# Substitutions in a minibinder against an Agathobacter teichoic acid biosynthesis protein

The target is a teichoic acid biosynthesis protein from Agathobacter, possibly a single domain of it.

Target sequence: MIKELHIGELQLNNNTVRESIQLVERAIADQGFVAMEEITMHTLFAAEEDEKVADGIQMLDHTVIADNAILQAVNQGSMQRKFEIEDHTFFYELMKRLERNGKRLFLLGESKEKIAERVQLILAKFPKIQIAGTGALEDCIGTDEALVNHINSLSPDAIICLLPSPSQEIFLLEHKEKISANFWYGMGEIDPSEGKPGLMKRLSKWRQRRALEKLIWAK

The starting binder, a helical minibinder of 93 residues: GLPDIPSMSPRQIFKVMKQIVEQAEKRGEDAEEALKEFEREYLRQRRRASDDDDDDEDEEDKARRVLAFFRLMILYLRERRGRRRARRRRRRS

Structure prediction before any mutation:
């Protein structure tokens, strides 16, 4: 497996979820700043449109490839990576580690509604996760410096970024040196509850239906 | 009479690819087929230019990146079409 991929103007990490989570676990232990982003087709298109997006991605400590088409285009696809991407395994394993370590999260997004939907998703699966705060770009007037000050006033351990590209990369590029957190996770518009279900998600739906059928027939 | 595609920079070619997809989608046309036509024209023009061997290594790297991006966009369009079919709640084996 080739560990670095060159696609368009970008150099991307080609790691399994396990390898990426090892970096997360080291970042949790080290208390330094670690920046990671999931890379989709939209990310690649945004980097071709805006050099700042490409620059922002180059400053990341790690990239997590999040579209199987990216791997297929350079003949680096595997069934393991396909299922990990389709099942959003990195997101769920990351949230598990943040929950287990009692980390305080700040969710950064475009709108209060999108942020609330993601908070609900996270808390439904990881009820012990600590949400230290949220911040919506739509509430900023004139500048996003107030949002940086808000983040820092809460001193979160991790920032979960839901902004789409290019805003996601530009925000990090402009504010990385000012942000008082240990971890940045850019997931953009990725929705772990939607999209094409992987094998595990299909099995989960089958199990749910079977449980309902058992309840009905138990009458 | 089409523009000399091989003389364009990779970034210019990528921009044209996106414009082709956007235009086809606005008109309700097959974006994948439109992109494949552009790729075929690129390859056609490249075959004519390949007899001039002055910058083989740089031109091979450029071609590799351009063709990889064509493949990437085609795969993306196919996957998106599959998601649209799934959203119609008519999942078929």
């Amino acid at each position: 497996m080739i560990k670095e991929l060159h696609i368009g103007e970008l150099q991307l990490n080609n790691n399994t979820v396990r390898e990426s989570i090892q970096l997360v676990e080291r970042a949790i232990a080290d208390q330094g700043f670690v920046a990671m982003e999931e890379i989709t087709m939209h990310t690649l298109f945004a980097a071709e449109e805006d050099e700042k997006v490409a620059d922002g991605i180059q400053m990341l400590d790690h990239t997590v490839i999040a579209d199987n088409a990216i791997l297929q285009a350079v003949n680096q696809g595997s069934m393991q990576r396909k299922f990990e991407i389709e099942d959003h395994t990195f997101f769920y394993e990351l949230m598990k580690r943040l929950e287990r370590n009692g980390k305080r999260l700040f969710l950064l997004g475009e709108s209060k509604e999108k942020i609330a939907e993601r908070v609900q998703l996270i808390l439904a699966k990881f009820p012990k996760i600590q949400i230290a705060g949220t911040g919506a770009l739509e509430d900023c007037i004139g500048t996003d410096e107030a949002l940086v000050n808000h983040i820092n006033s809460l001193s979160p351990d991790a920032i979960i970024c839901l902004l789409p590209s290019p805003s996601q990369e530009i925000f990090l590029l402009e504010h990385k040196e000012k942000i008082s957190a240990n971890f940045w996770y850019g997931m953009g518009e990725i929705d772990p509850s939607e999209g094409k279900p992987g094998l595990m998600k299909r099995l989960s739906k089958w199990r749910q239906r079977r449980a309902l059928e058992k309840l009905i027939w138990a009458k | 009479g089409l523009p000399d595609i091989p003389s364009m920079s990779p970034r210019q070619i990528f921009k044209v690819m996106k414009q082709i997809v956007e235009q086809a989608e606005k008109r309700g046309e097959d974006a994948e087929e439109a992109l494949k036509e552009f790729e075929r024209e690129y390859l056609r023009q490249r075959r004519r230019a390949s007899d001039d061997d002055d910058d083989d290594e740089d031109e091979e790297d450029k071609a590799r990146r351009v063709l990889a991006f064509f493949r990437l966009m085609i795969l993306y369009l196919r996957e998106r079409r599959g998601r649209r079919r799934a959203r119609r709640r008519r999942r078929r084996s």

The site on the target has a nonpolar patch formed by helical residues, including M41, F45, A69, I70 and A73. Alongside it lie the acidic helical residues E48 and E49 and a loop carrying G8 and E9.

At the start, binder helix 3 covers the patch with F69, R71, L72, M73, L75 and Y76, and its R65 forms a salt bridge with target E9. From binder helix 1, R11 hydrogen-bonds to the backbone of target E48, F14 rests on target G8 and E48, and K18 pairs with target E49.

All structures and outcomes here are computed predictions, untested by experiment. Each mutant is made from, and compared with, the best design so far, called the incumbent.

## Mutant 1: R11Y+F14V+E79D

R11Y+F14V+E79D yields a binder predicted to grip the target less firmly than the incumbent. The mutant cannot be placed reliably, so its contacts are unknown.

Tyrosine removes the positive charge of binder R11 beside target E48, and valine offers less surface than F14 lays against target G8 and E48. Binder E79 only grazes target A69. The helix 1 changes seem the likelier causes, but the three effects cannot be separated. The starting design remains the incumbent.

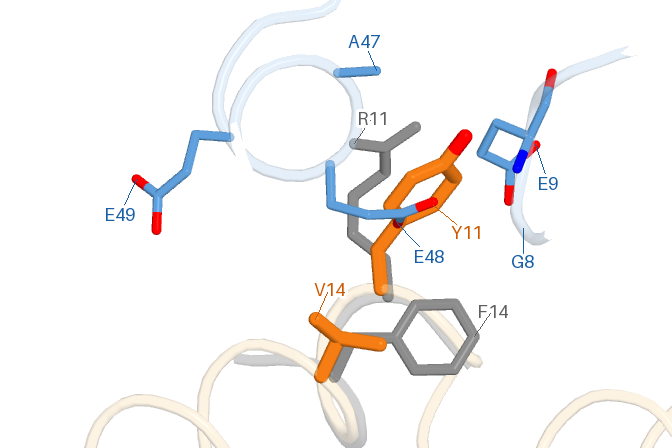
R11Y+F14V laid onto the earlier pose near target G8, E9, E48 and E49, with old side chains gray, new ones orange and target residues blue. Here and below, any dashes link polar atoms that lie close in one sampled model; a bond that most other predictions lack is treated as absent in the text.

## Mutant 2: P10I

Predicted affinity for the target after P10I: greatly improved. Binder P10, in helix 1, has no lasting contact with the target, whereas isoleucine packs against target G8 and E9. Its neighbor R11 gains a salt bridge to target E9 and packing with E9 and E51, while binder R71 loses its hydrogen bond to the backbone of target Q72.

The larger, branched side chain probably fills space against the target loop and helps seat R11 among the glutamates. P10I is carried forward.

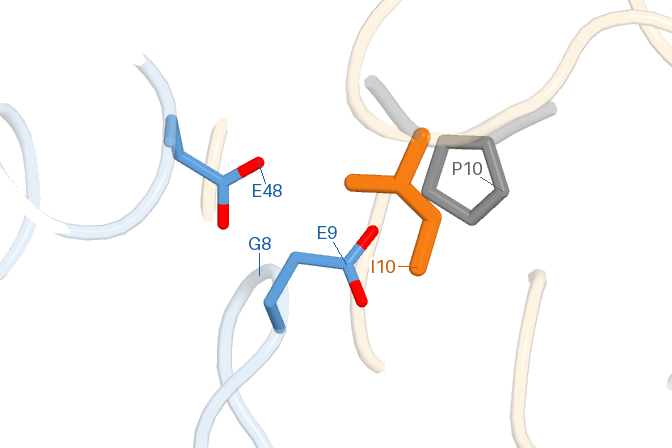
P10I, with the old binder laid onto the new pose, beside target G8, E9 and E48.

## Mutant 3: Q12E

The computed call on Q12E is no appreciable difference. Neither glutamine nor glutamate at this helix 1 position holds a contact with the target, which may be why the added charge is tolerated. Binder E22 loses its packing with target W217 at no evident cost. The substitution is not kept.

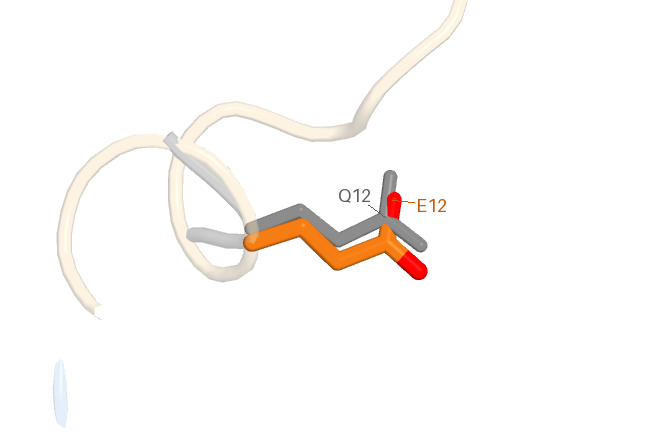
Q12E on the binder, with no target residue near enough to draw.

## Mutant 4: R80K

The modeled complex suggests that R80K leaves binding about where the incumbent has it. Binder R80, in helix 3, lies against target W217, near the target's C terminus, and lysine finds no steady partner.

Binder V21 and E22 also leave target W217, and K18 leaves target I216, while binder Y76 gains target F45. This peripheral packing appears either to count for little or to be offset by the gain. The incumbent stands.

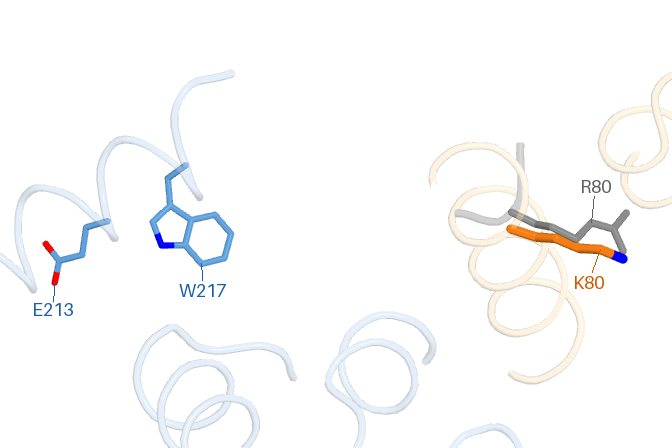
R80K near target E213 and W217.

## Mutant 5: L72Q

For the L72Q mutant, predicted affinity relative to the incumbent falls sharply. Binder L72 sits in the middle of the nonpolar patch, touching target I7, M41, L44, F45, A69, I70 and A73. With glutamine there, no dependable binding pose emerges.

Burying an amide among largely nonpolar side chains costs it its hydrogen bonds to water and offers few replacements, which probably explains the loss. Leucine stays.

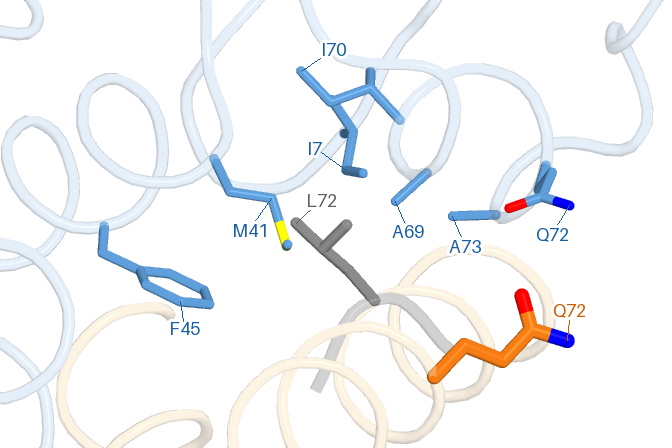
L72Q laid onto the earlier pose among target I7, M41, F45, A69, I70 and A73.

## Mutant 6: R71Q

R71Q yields a binder expected to grip the target more firmly than the incumbent. Both side chains pack against target A73 from helix 3, so the local contact does not explain the gain.

Elsewhere, binder K18 gains a hydrogen bond to the backbone of target I216 and packing with W217, and binder Y76 hydrogen-bonds to that tryptophan. Binder E25 loses target W217, and binder L72 loses target F45. The shorter, neutral glutamine may let the binder settle a little differently. R71Q joins P10I in the incumbent.

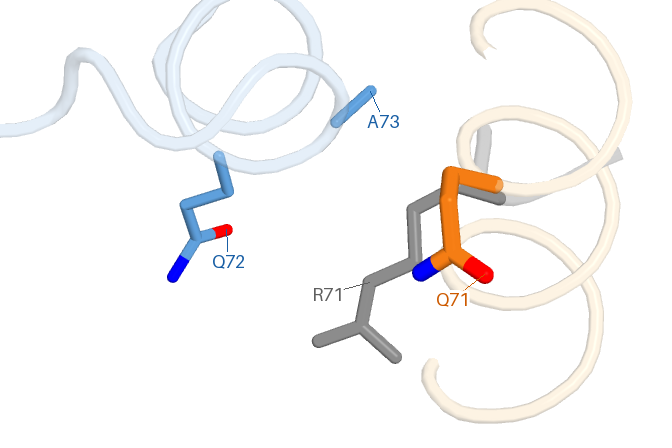
R71Q beside target Q72 and A73.

## Mutant 7: R65A+A68P+L75M

The computed call on R65A+A68P+L75M is far worse. Binder R65 runs along target H6, I7 and G8 and hydrogen-bonds to the backbone of target G8 and L10. Alanine keeps only the packing and the main-chain hydrogen bond with G8.

Proline at binder position 68 retains target I7 and adds V74, but it lacks the backbone NH that a helix relies on. Methionine at 75 retains target Q72 and trades A73 for A69. Among other changes, binder D61 loses its hydrogen bond to target H6. Lost hydrogen bonds and a strained helix 3 are both plausible causes, though neither is isolated. None of the three is kept.

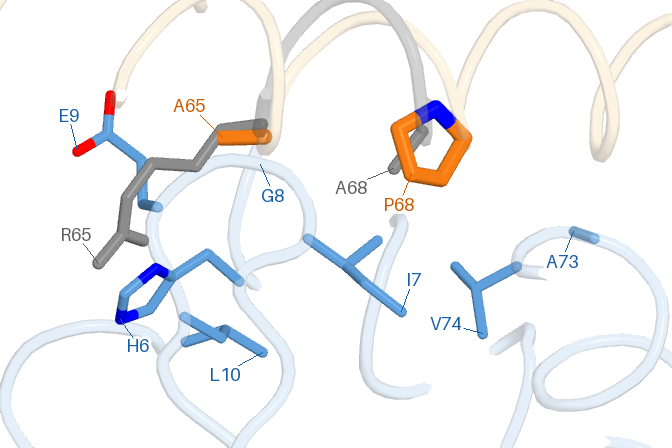
R65A+A68P near target H6, I7, G8, L10 and V74.

## Mutant 8: F69L

The modeled complex suggests that F69L does not appreciably change binding. Binder F69, in helix 3, touches target G8, L44, F45 and E48, while leucine reaches only E48. Target F45 also gains binder L72 and loses binder M73.

The aromatic ring seems dispensable, perhaps because neighboring side chains still cover the patch. The incumbent is unchanged.

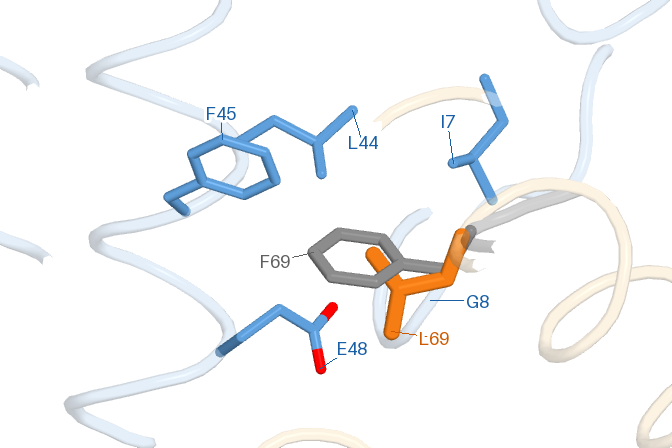
F69L near target I7, G8, L44, F45 and E48.

## Mutant 9: R87A

For the R87A mutant, predicted affinity stays roughly level. Position 87 lies toward the end of binder helix 3, where neither arginine nor alanine engages the target consistently. Binder F69 loses contact with target L44 without a clear penalty. The mutant does not replace the incumbent.

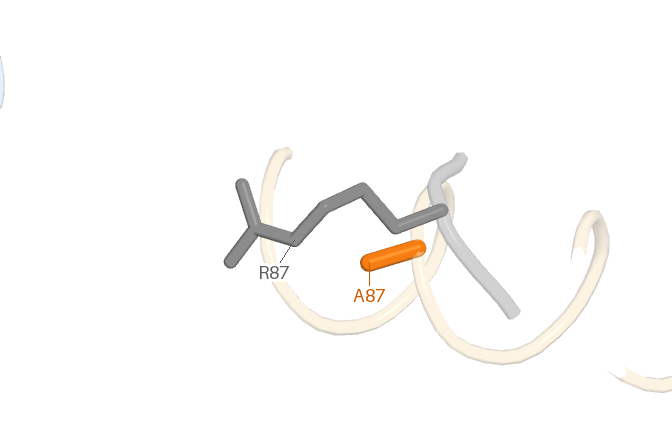
R87A on the binder, with no target residue within drawing range.

## Mutant 10: K18R

K18R yields a binder predicted to hold the target less firmly than the incumbent. Arginine preserves the salt bridge from helix 1 to target E49 and the packing with target I216. However, its hydrogen bond goes to the backbone of target L215 instead of I216, and contact with W217 disappears. Binder F69 also shifts from target G8 to I7.

Since the charge is the same, the bulkier guanidinium group may simply fit this spot less well. Lysine stays.

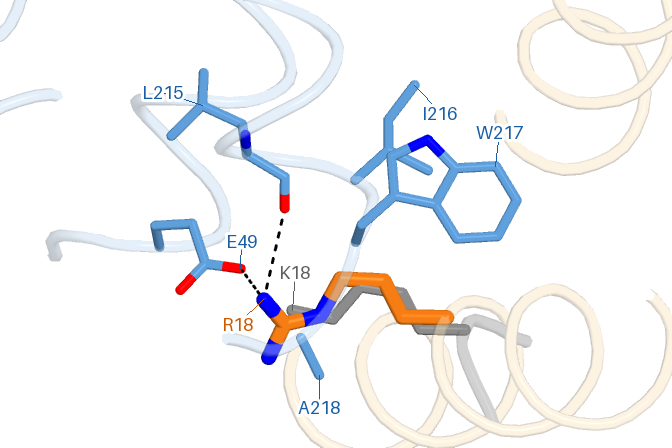
K18R near target E49, L215, I216 and W217.

## Mutant 11: I20S

Predicted affinity after I20S: essentially unchanged. This helix 1 position makes no persistent target contact with either side chain, and the only gain is packing between binder I10 and target E9. Replacing a large nonpolar residue with serine could affect the binder's own stability, a question this result leaves open. The substitution is not kept.

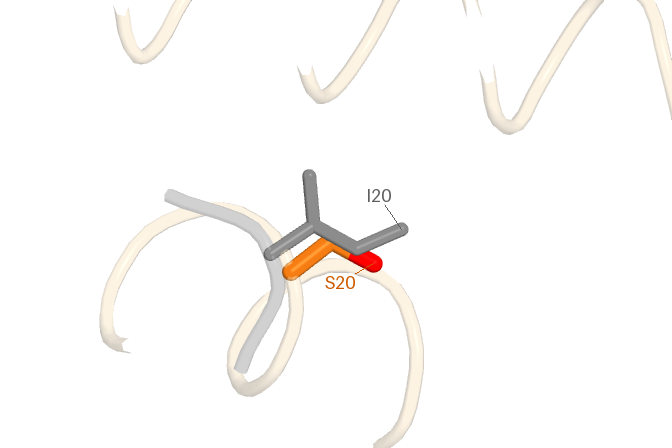
I20S on the binder, with no target residue close enough to show.

## Mutant 12: R11Y

The computed call on R11Y alone is far worse. In the incumbent, binder R11 lies against target E9, E48 and E51, forms a salt bridge with E9, and hydrogen-bonds to the backbone of A47 and E48. The tyrosine mutant has no trustworthy pose.

Arginine can balance nearby negative charge while donating hydrogen bonds in several directions. A neutral ring with one hydroxyl probably cannot fill that role, and R11 is retained.

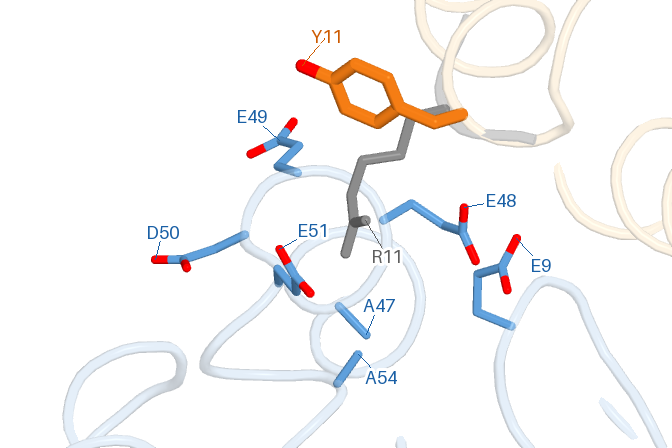
R11Y near target E9, A47, E48 and E51.

## Mutant 13: R11F

Modeling suggests that R11F greatly loosens binding compared with the incumbent, and again the binder cannot be placed with confidence. The phenylalanine side chain has no charge to pair with target E9 and no donor for the backbone of target A47 and E48. Together with R11Y, this implies that aromatic bulk cannot stand in for arginine's polar interactions. The incumbent holds.

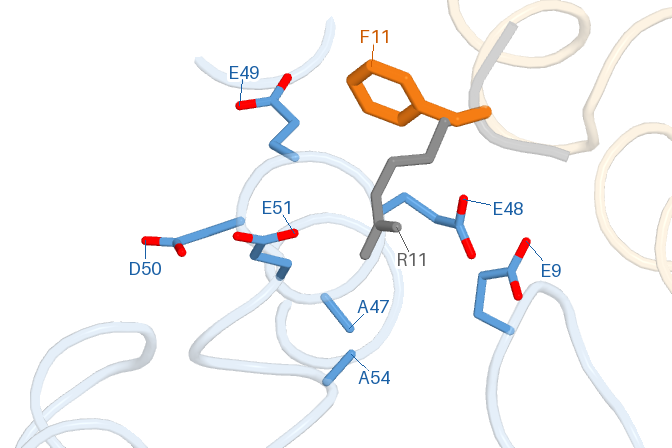
R11F near target E9, A47, E48 and E51.

## Mutant 14: R80K on the P10I+R71Q background

For R80K in this background, predicted affinity relative to the incumbent falls. Binder R80 now forms a salt bridge with target E213, which the shorter lysine does not maintain. Binder K18 also loses its hydrogen bond to target I216 and its packing with W217, while target I7 trades binder R65 for F69.

The same substitution is neutral in mutant 4, where R80 only packs against target W217. Its cost therefore seems to depend on what the arginine is doing in each background. R80 stays.

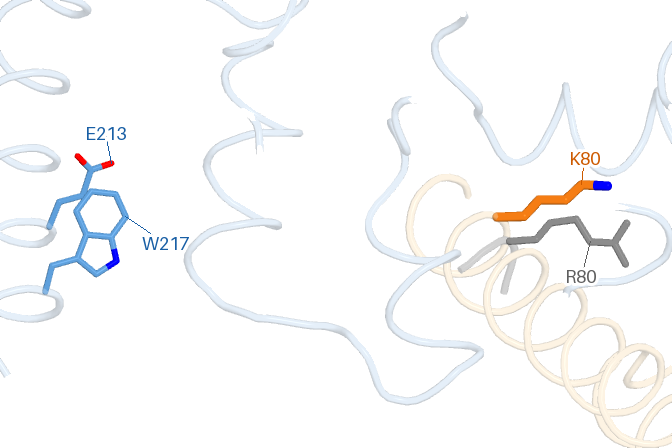
R80K beside target E213 and W217.

## Mutant 15: A68D

A68D yields a binder expected to grip far less firmly than the incumbent. The methyl group of binder A68 rests against target I7, whereas aspartate touches target V74 instead. Helix 1 suffers too, with R11 losing its packing against target E9 and K18 losing its contacts with target I216, although binder Y76 gains target F45.

A carboxylate is probably costly to bury beside these nonpolar residues, and aspartate is also a poor helix former. Alanine is retained.

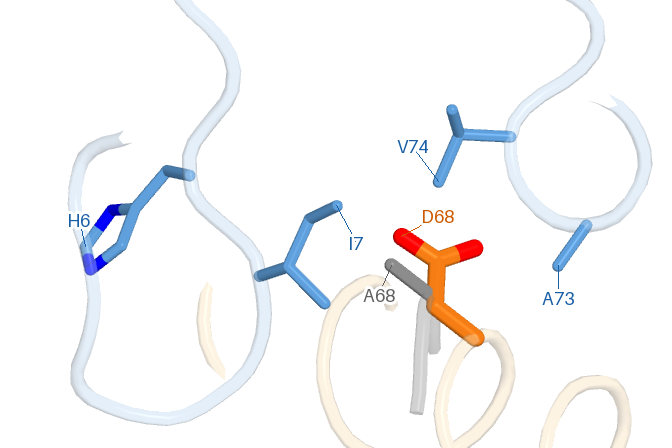
A68D near target H6, I7, A73 and V74.

## Mutant 16: R11L+F69W+L72F

Predicted affinity after R11L+F69W+L72F: greatly reduced. No reliable pose is found. Leucine at binder position 11 cannot reproduce the salt bridge to target E9 or the hydrogen bonds to target A47 and E48. Larger rings at binder positions 69 and 72 may also crowd the patch around target M41, L44 and F45.

The other substitutions at 11 suggest that losing arginine could be enough by itself, so the two aromatic changes cannot be judged individually. All three are dropped.

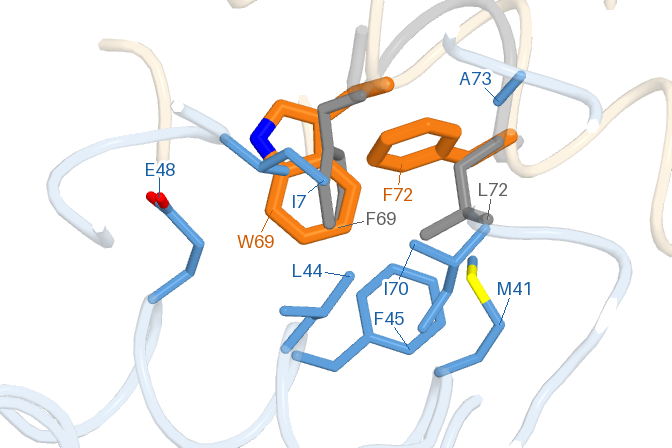
F69W+L72F near target M41, L44, F45, E48, I70 and A73.

## Mutant 17: F69L+L75I+R87A

The computed call on F69L+L75I+R87A is better. Binder L69 keeps target F45 and E48 while giving up G8 and L44. Isoleucine at 75 keeps target Q72 and A73 and adds target A69, and binder position 87 remains out of contact. Binder L72 regains target F45, while K18 loses its hydrogen bond to target I216, which suggests that bond is not essential.

F69L and R87A are each neutral alone on this incumbent. That makes the branched isoleucine a plausible contributor, but L75I is not tested alone and the gain may need the combination. All three are carried forward.

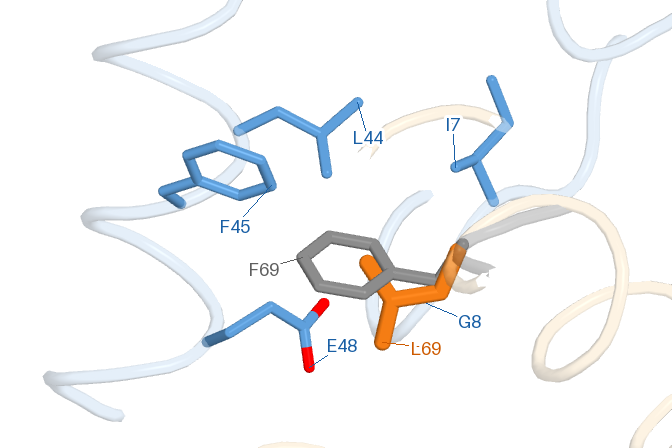
F69L beside target I7, G8, L44, F45 and E48.

## The final design: P10I+F69L+R71Q+L75I+R87A

Mutant 17 is the best design overall. It is predicted to bind far better than the starting design, and its interface is modeled with confidence.

Final sequence: GLPDIPSMSIRQIFKVMKQIVEQAEKRGEDAEEALKEFEREYLRQRRRASDDDDDDEDEEDKARRVLALFQLMIIYLRERRGRRRAARRRRRS

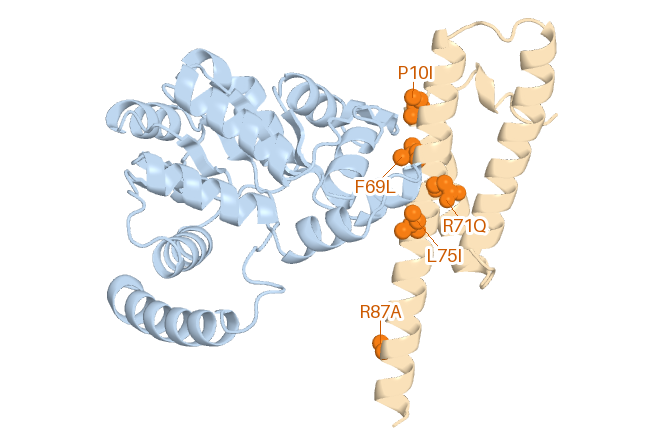
The whole final complex, with the target pale blue, the binder pale orange and side chains that differ from the start as orange spheres.

## What this target wants from a binder

On binder helix 1, the predictions favor isoleucine at 10 against target G8, and arginine at 11 to pair with target E9 and hydrogen-bond to the backbone of A47 and E48. Lysine is preferred to arginine at 18, opposite target E49. Binder F14 adds packing against target F45, E48 and E49, though it is never varied alone.

On helix 3, they favor a nonpolar face centered on L72, which touches target M41, L44, F45, A69, I70 and A73. Small A68 fits against target I7, position 69 accepts leucine or phenylalanine, and M73, I75 and Y76 complete the face. At its edges, glutamine is preferred to arginine at 71, while binder D61 and R65 hydrogen-bond along the target stretch from H6 to L10. Arginine is the safer choice at 80, although it is not among the final contacts.

The predictions tolerate the substitutions tried at binder positions 12, 20 and 87, all out of steady contact with the target. They argue most strongly against aromatic residues at 11, glutamine at 72 and aspartate at 68, and also against R65A+A68P+L75M as a set.